The site on the DUF6301 family protein from Nocardia posed a mixed chemical problem: its strands exposed aromatic side chains among charged ones, and its loops were largely polar. A binder had to cover the rings while accommodating the charges beside them.

Target sequence: MYADIEGAVRLVRHAAEFEWTWSESDLRDFSLRVNWRLEFIQDGAAKLVTDFAVNRRDARVFLFHSRIEYISAPVSDVIVPKGRDVADQALWRFRDLGSALSEGLGMPYQVREFSSGDEIFWKLSKVVVALMRSSRAVHMFIYSPQRWELDEEMRRQDAETQELYEEE

Starting 79-residue minibinder: SKKELEIILAQKVSELDKLVMRGLNDPDDDDEPIEKVLELMDEIENLMREVGDDDGSSFLGQLAEDIKEDFEEFLKEEE

Computed backbone of the complex, before any changes:
């Protein structure tokens, strides 16, 4: 599993410096700044193509009411066949990426560990940067702060509900 | 209201995206993440009907279909 560490560092530098309004129009301006291809915006859907040296370059864009909620992209190879070897490589690539991003961004705001994956967050002035590990890949998320807070509230509520069910 | 339902729908789509990418192929717990994904997909379908966009041409509908394609791809590799 390969991870484009230099590409990820460039992305977060650009994301930190960008004057986010989180309107849909930021997609064109941001994609030009990071040299990504904006493939289309149609019927409120948008897709970006990254320049990362990995096997999947499709960036996912979450749009809601003409606002960007987040952009996510793989920063490592995505290995579809399940296996412990792949999961171990994802962990090593996540640690390498996490270390490199921390050198550029400083101390993470939060680190979370799950049985299925790990997450690191950096809160910046106009953006939340997240690194998320799965058993098959490492993804980066460029969050609007508002969407990040909503997703964190939802995650907290789900954790409380799961605890209630487990007490049966 | 319709606006409140759309906000809930967006939250569920965001949760589905992360669950599909994060949890589908946990070497230690393969069954629980899949069941949660299927439950979220059913909730999203119901919310889309309540909001009144039944053809999936809305932005949230297209995003949910993209996530579902990833889920189906990952399931195929488990068989």
């Amino acid at each position: 599993m390969y991870a484009d560490i230099e590409g990820a560092v460039r992305l977060v530098r650009h994301a930190a410096e960008f004057e986010w309004t989180w309107s849909e129009s930021d997609l064109r301006d941001f994609s030009l700044r990071v040299n990504w291809r904006l493939e289309f915006i149609q019927d409120g859907a948008a897709k970006l193509v990254t320049d990362f040296a990995v096997n999947r370059r499709d960036a996912r864009v979450f749009l809601f009411h003409s606002r960007i909620e987040y952009i996510s992209a793989p920063v490592s190879d995505v290995i579809v066949p399940k296996g412990r070897d792949v999961a171990d490589q994802a962990l090593w690539r996540f640690r390498d990426l996490g270390s490199a991003l921390s050198e550029g961004l400083g101390m993470p705001y939060q680190v979370r560990e799950f049985s299925s994956g790990d997450e690191i967050f950096w809160k910046l002035s106009k953006v939340v940067v997240a690194l998320m590990r799965s058993s098959r890949a490492v993804h980066m998320f460029i969050y609007s702060p508002q969407r990040w807070e909503l997703d964190e509230e939802m995650r907290r509520q789900d954790a409380e509900t799961q605890e209630l069910y487990e007490e049966e | 209201s319709k606006k409140e339902l759309e906000i809930i729908l967006a939250q569920k789509v965001s949760e589905l995206d992360k669950l599909v990418m994060r949890g589908l192929n946990d070497p230690d717990d393969d069954d629980e993440p899949i069941e949660k994904v299927l439950e979220l997909m059913d909730e999203i379908e119901n919310l889309m009907r309540e909001v009144g966009d039944d053809d999936g041409s809305s932005f949230l509908g297209q995003l949910a279909e993209d996530i579902k394609e990833d889920f189906e791809e990952f399931l195929k590799e488990e068989e």

All structures and effects on binding described here were computed, not measured. Initially, binder helix 1 lay across target F62, F64, Y70 and F141, while helix 3 reached from target A45 past R60 to V80.

## Mutant 1: D17H

D17H gave a far poorer predicted binder than the start and was dropped. The helix 1 aspartate had formed a salt bridge with target R60 and a hydrogen bond with target Y70. A mostly neutral histidine would forfeit that charge pairing, a plausible cause, although the mutant could not be placed reliably.

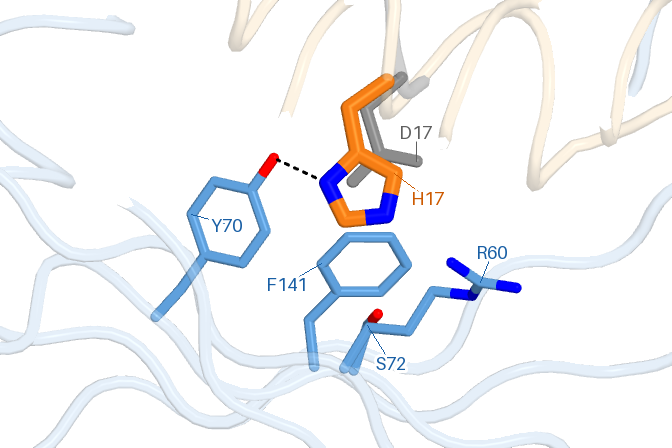
D17H is shown with the old side chain gray, the new one orange and target R60, Y70, S72 and F141 blue. The close-ups each come from a single predicted structure, whose polar contacts are dashed; the discussion ignores those that don't recur across predictions.

## Mutant 2: P27D

P27D ranked better than the start and became the running best. The loop proline had only grazed target K82, and the aspartate found no lasting partner. Binder K18 gained packing against target Y70, but the contacts offered no direct explanation.

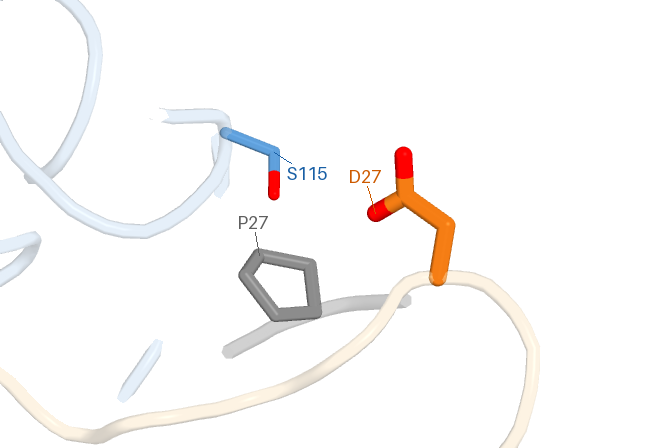
P27D is shown near target S115, with the old binder overlaid on the new pose.

## Mutant 3: R22F/E78N

R22F/E78N was a better predicted binder, and both changes were carried forward. On helix 1, arginine had paired with target E119 but sat near the like-charged R155; phenylalanine instead lay against target M132, R133, S134 and F141. On helix 3, asparagine exchanged glutamate's salt bridge with target R136 for hydrogen bonds to the backbone of target V80 and K82. Nonpolar burial, backbone recognition or both may have helped.

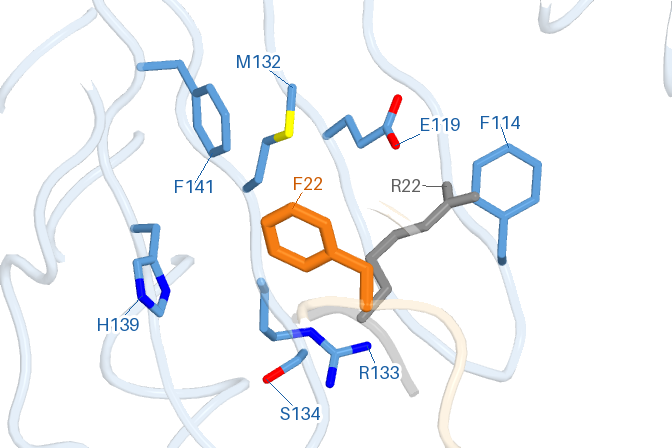
R22F is shown among target F114, E119, M132, R133, S134, H139 and F141.

## Mutant 4: K18L/D70L

K18L/D70L ranked far worse than the running best and was discarded. On helix 1, leucine still touched target F141 but lacked lysine's salt bridge to target D151 and hydrogen bond to Y143. On helix 3, the other leucine gave up a salt bridge to target R60, and the binder shifted. Leaving target charges unpaired was probably costly, though neither change was tested alone.

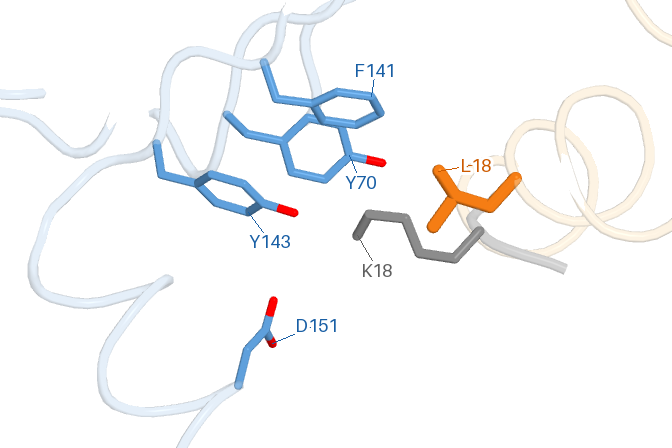
K18L is shown with target Y70, F141, Y143 and D151.

## Mutant 5: I67W

I67W produced a much poorer predicted binder and was not kept. The helix 3 isoleucine had scarcely reached target R60, and tryptophan made no persistent target contact. Binder K18 lost its packing on target Y70, and binder F22 on target F141, suggesting that the bulky ring disturbed the interface indirectly.

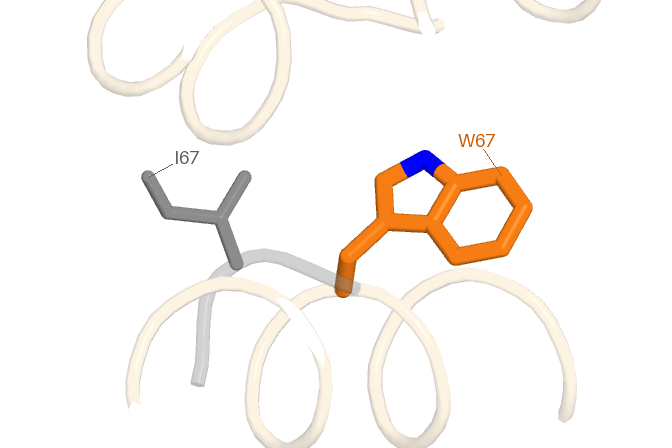
I67W is shown with the old binder overlaid on the new pose and no target residue close enough to draw.

## Mutant 6: F59G

F59G ranked better and joined the running best. The helix 3 phenylalanine had rested on target G44, A45 and L63, whereas glycine only skimmed the surface near target D43. Binder V13 gained packing on target F62 and binder S14 gained hydrogen bonds to target Y70 and R147, while binder E6 and A10 left target F64. Removing the ring may have let the helices settle differently.

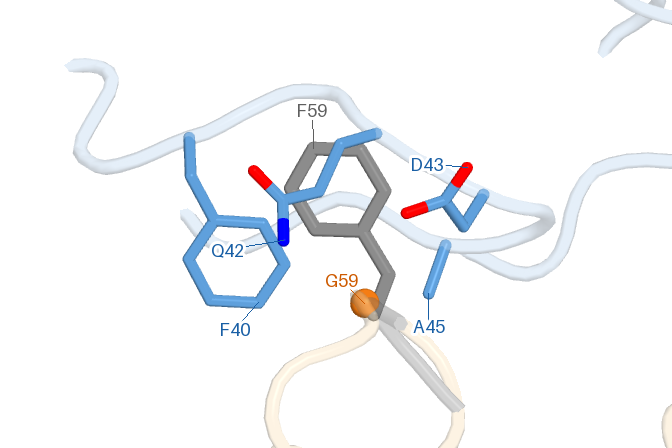
F59G is shown with target F40, Q42, D43 and A45, the old binder overlaid on the new pose.

## Mutant 7: L24K/E73K

With L24K/E73K, the design ranked far worse, and neither change was retained. Binder loop position 24 remained peripheral, but position 73 on helix 3 lost its salt bridge to target R56 and packing on target V80, and the pose moved. Either lysine could have been repelled by this basic part of the target.

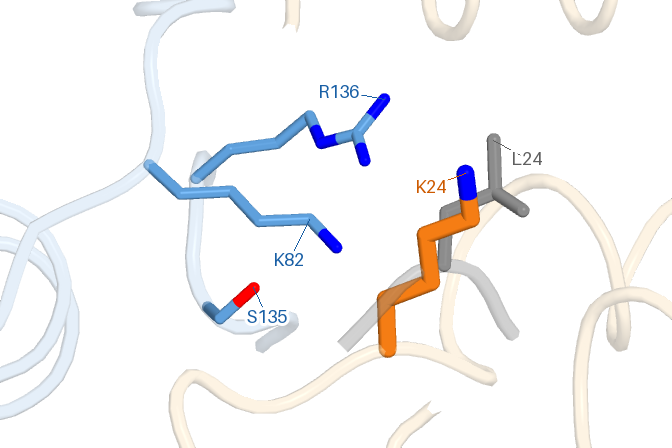
L24K is shown beside target K82, S135 and R136.

## Mutant 8: D17Y/F22Y

D17Y/F22Y was a far poorer predicted binder and was set aside. Binder Y17 packed broadly on target R60, F62, Y70 and F141 and hydrogen-bonded to target S72, but the salt bridge to R60 was gone. Binder Y22 kept only part of phenylalanine's footprint, losing target R133 and H139. As with D17H, the missing carboxylate was a likely cause, although F22Y may have contributed.

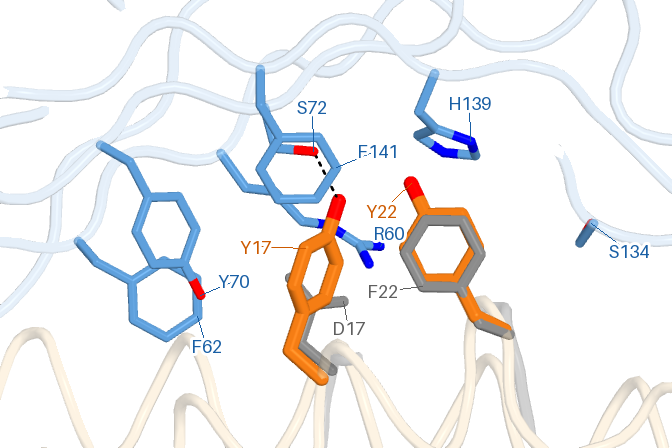
D17Y/F22Y is shown with target R60, F62, Y70, S72, S134, H139 and F141.

## Mutant 9: E77A

E77A left the ranking essentially unchanged and was not adopted. Near the end of helix 3, glutamate had leaned on target V80, and alanine touched both V80 and P81. This contact apparently needed no charge.

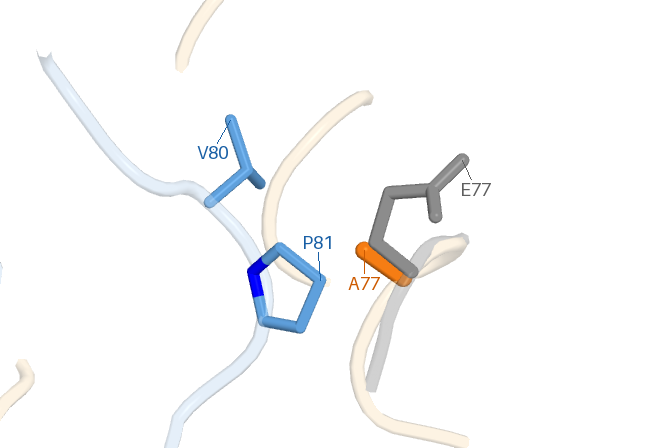
E77A is shown against target V80 and P81.

## Mutant 10: D26E

D26E ranked about level with the running best, which stood. The loop aspartate had brushed target K82; glutamate packed on target K82 and S135 and made a backbone hydrogen bond with K82. Binder D28 lost its salt bridge to that lysine, so the effects may have cancelled.

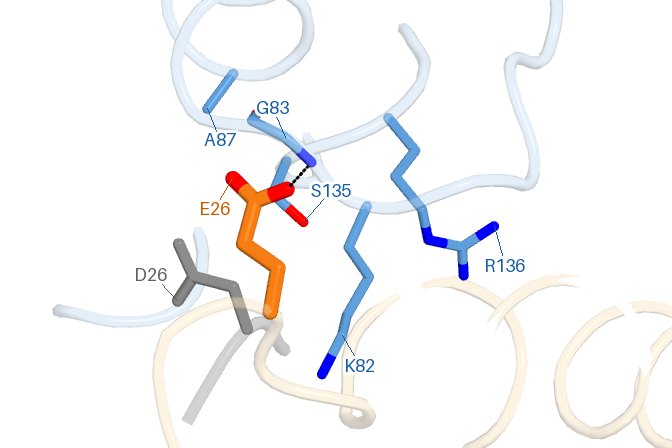
D26E is shown with target K82, G83, A87, S135 and R136.

## Mutant 11: L63M/F74Q

L63M/F74Q, both on helix 3, gave a comparable predicted binder and was not carried forward. Methionine preserved packing on target R60 and F62 while exchanging target A45 for Y70. Glutamine lost phenylalanine's contact with target K82 but hydrogen-bonded to target R136. The binder V13 and S14 contacts gained with F59G gave way to earlier ones at target F64, so they seemed replaceable.

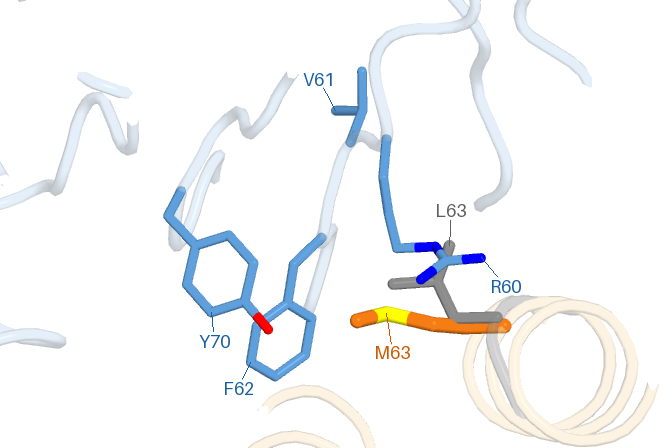
L63M is shown with target R60, V61, F62 and Y70, the old binder overlaid on the new pose.

## Mutant 12: V20D/D28F

V20D/D28F ranked worse and was dropped. Position 20 on helix 1 made only glancing contact with target R136 either way. In the binder loop, phenylalanine replaced a salt bridge to target K82 with a backbone hydrogen bond and packing along target K82, G83 and R84, and the binder shifted. D26E had lost the same bridge without penalty, so the cause remained unclear.

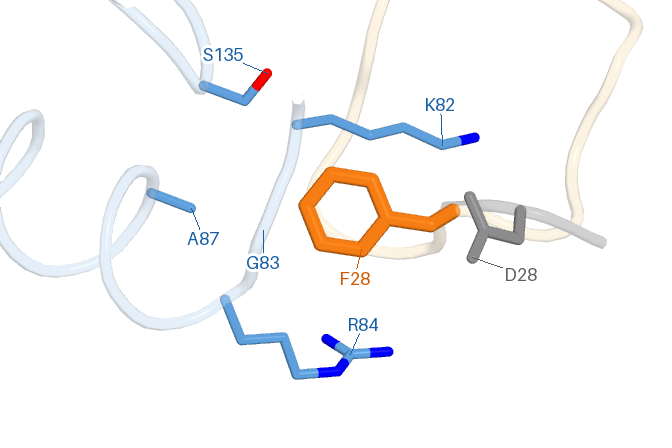
D28F is shown with target K82, G83, R84, A87 and S135, the old binder overlaid on the new pose.

## Mutant 13: V13F

V13F made a far poorer predicted binder and was rejected. Both side chains packed from helix 1 onto target F62, but with phenylalanine, binder L60 lost that ring and binder S58 lost target D43. The larger residue may have crowded out the start of helix 3.

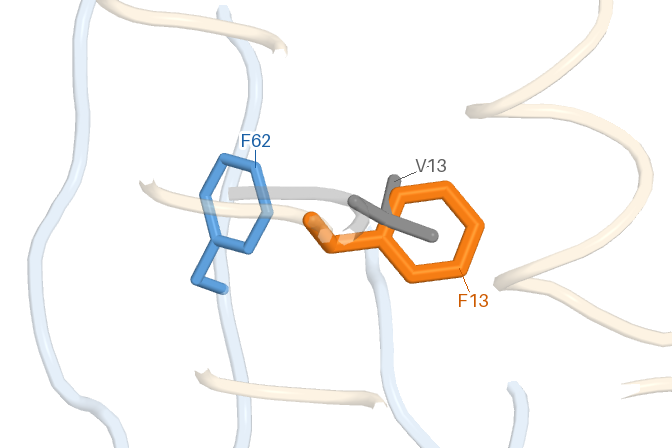
V13F is shown against target F62.

## Mutant 14: L24F

L24F made little difference to the ranking and was not kept. Like leucine, phenylalanine at this loop position hardly reached target R136, so it probably buried little extra surface. Target K82 gained a backbone hydrogen bond with binder N25 and lost its salt bridge with binder D28.

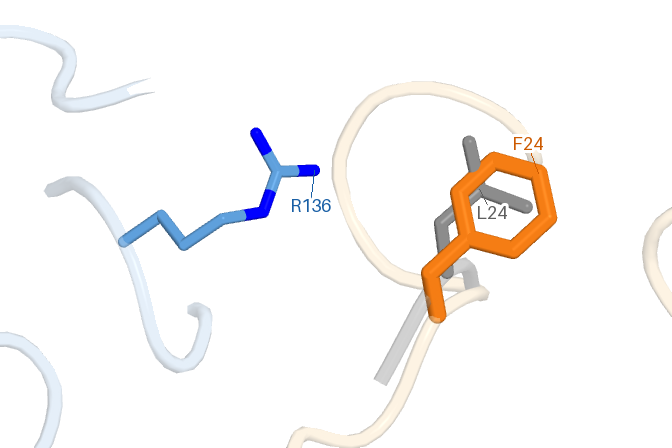
L24F is shown near target R136.

## Mutant 15: M48L

M48L ranked about the same, leaving the running best in place. Neither side chain engaged the target consistently from helix 2, as might be expected for a neutral exchange of similar nonpolar residues.

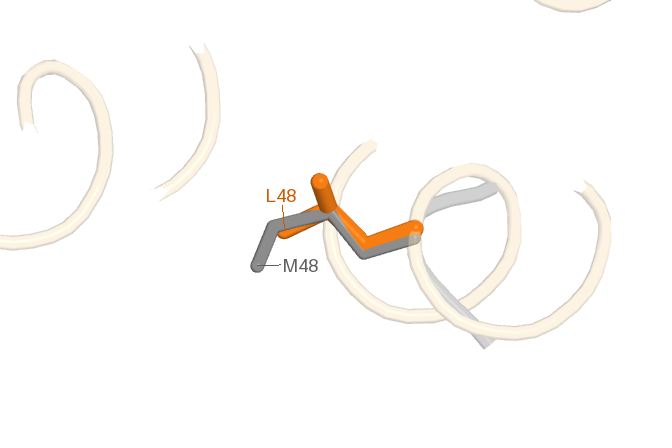
M48L is shown with no target residue close enough to draw.

## Mutant 16: S57D

After S57D, predicted binding was much as before, and the change was not adopted. The loop serine had made a backbone hydrogen bond with target Q42, which aspartate only brushed. That bond appeared dispensable.

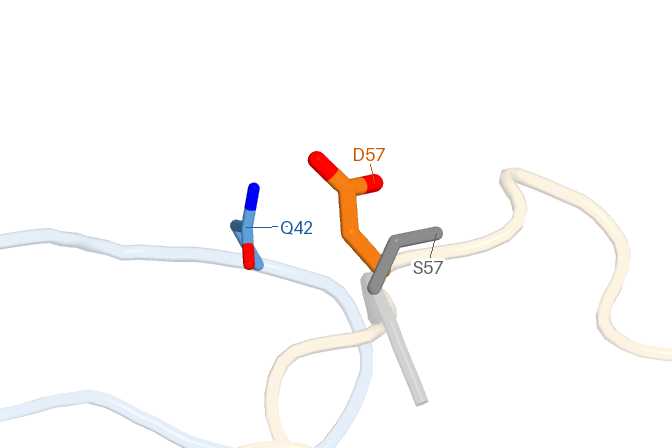
S57D is shown beside target Q42.

## The final design

The overall best combined P27D/R22F/F59G/E78N and ranked far better than the start.

Final sequence: SKKELEIILAQKVSELDKLVMFGLNDDDDDDEPIEKVLELMDEIENLMREVGDDDGSSGLGQLAEDIKEDFEEFLKENE

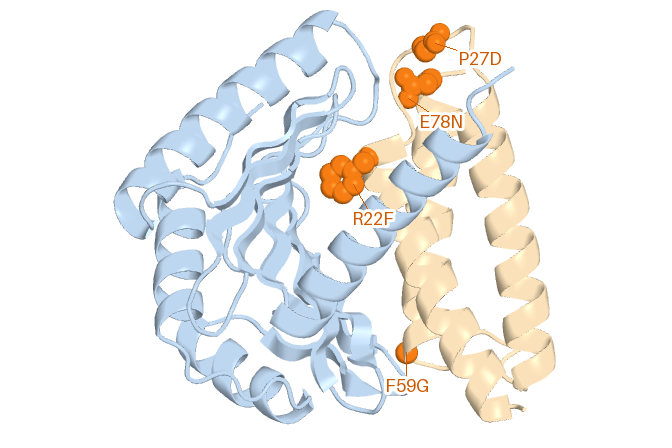
The final complex is shown with the target pale blue, the binder pale orange and side chains that differ from the start as orange spheres.

The predictions favored nonpolar packing bordered by matched charges. Binder V13, L60 and L63 covered target F62, while binder M21 and F22 covered target H139 and F141. Acidic binder residues 17 and 70 paired with target R60, binder E73 with target R56, and binder K18 with target D151; of these, only position 17 was changed alone. Aspartate at binder position 27 and glycine at 59 were each favored, as were phenylalanine at 22 and asparagine at 78 together.

The predictions disfavored large aromatics at binder positions 13 and 67, the V20D/D28F pair, and every mutant that gave up the charge at 17, 18, 70 or 73. They favored keeping those salt bridges around a compact, uncrowded patch on the target's aromatic rings.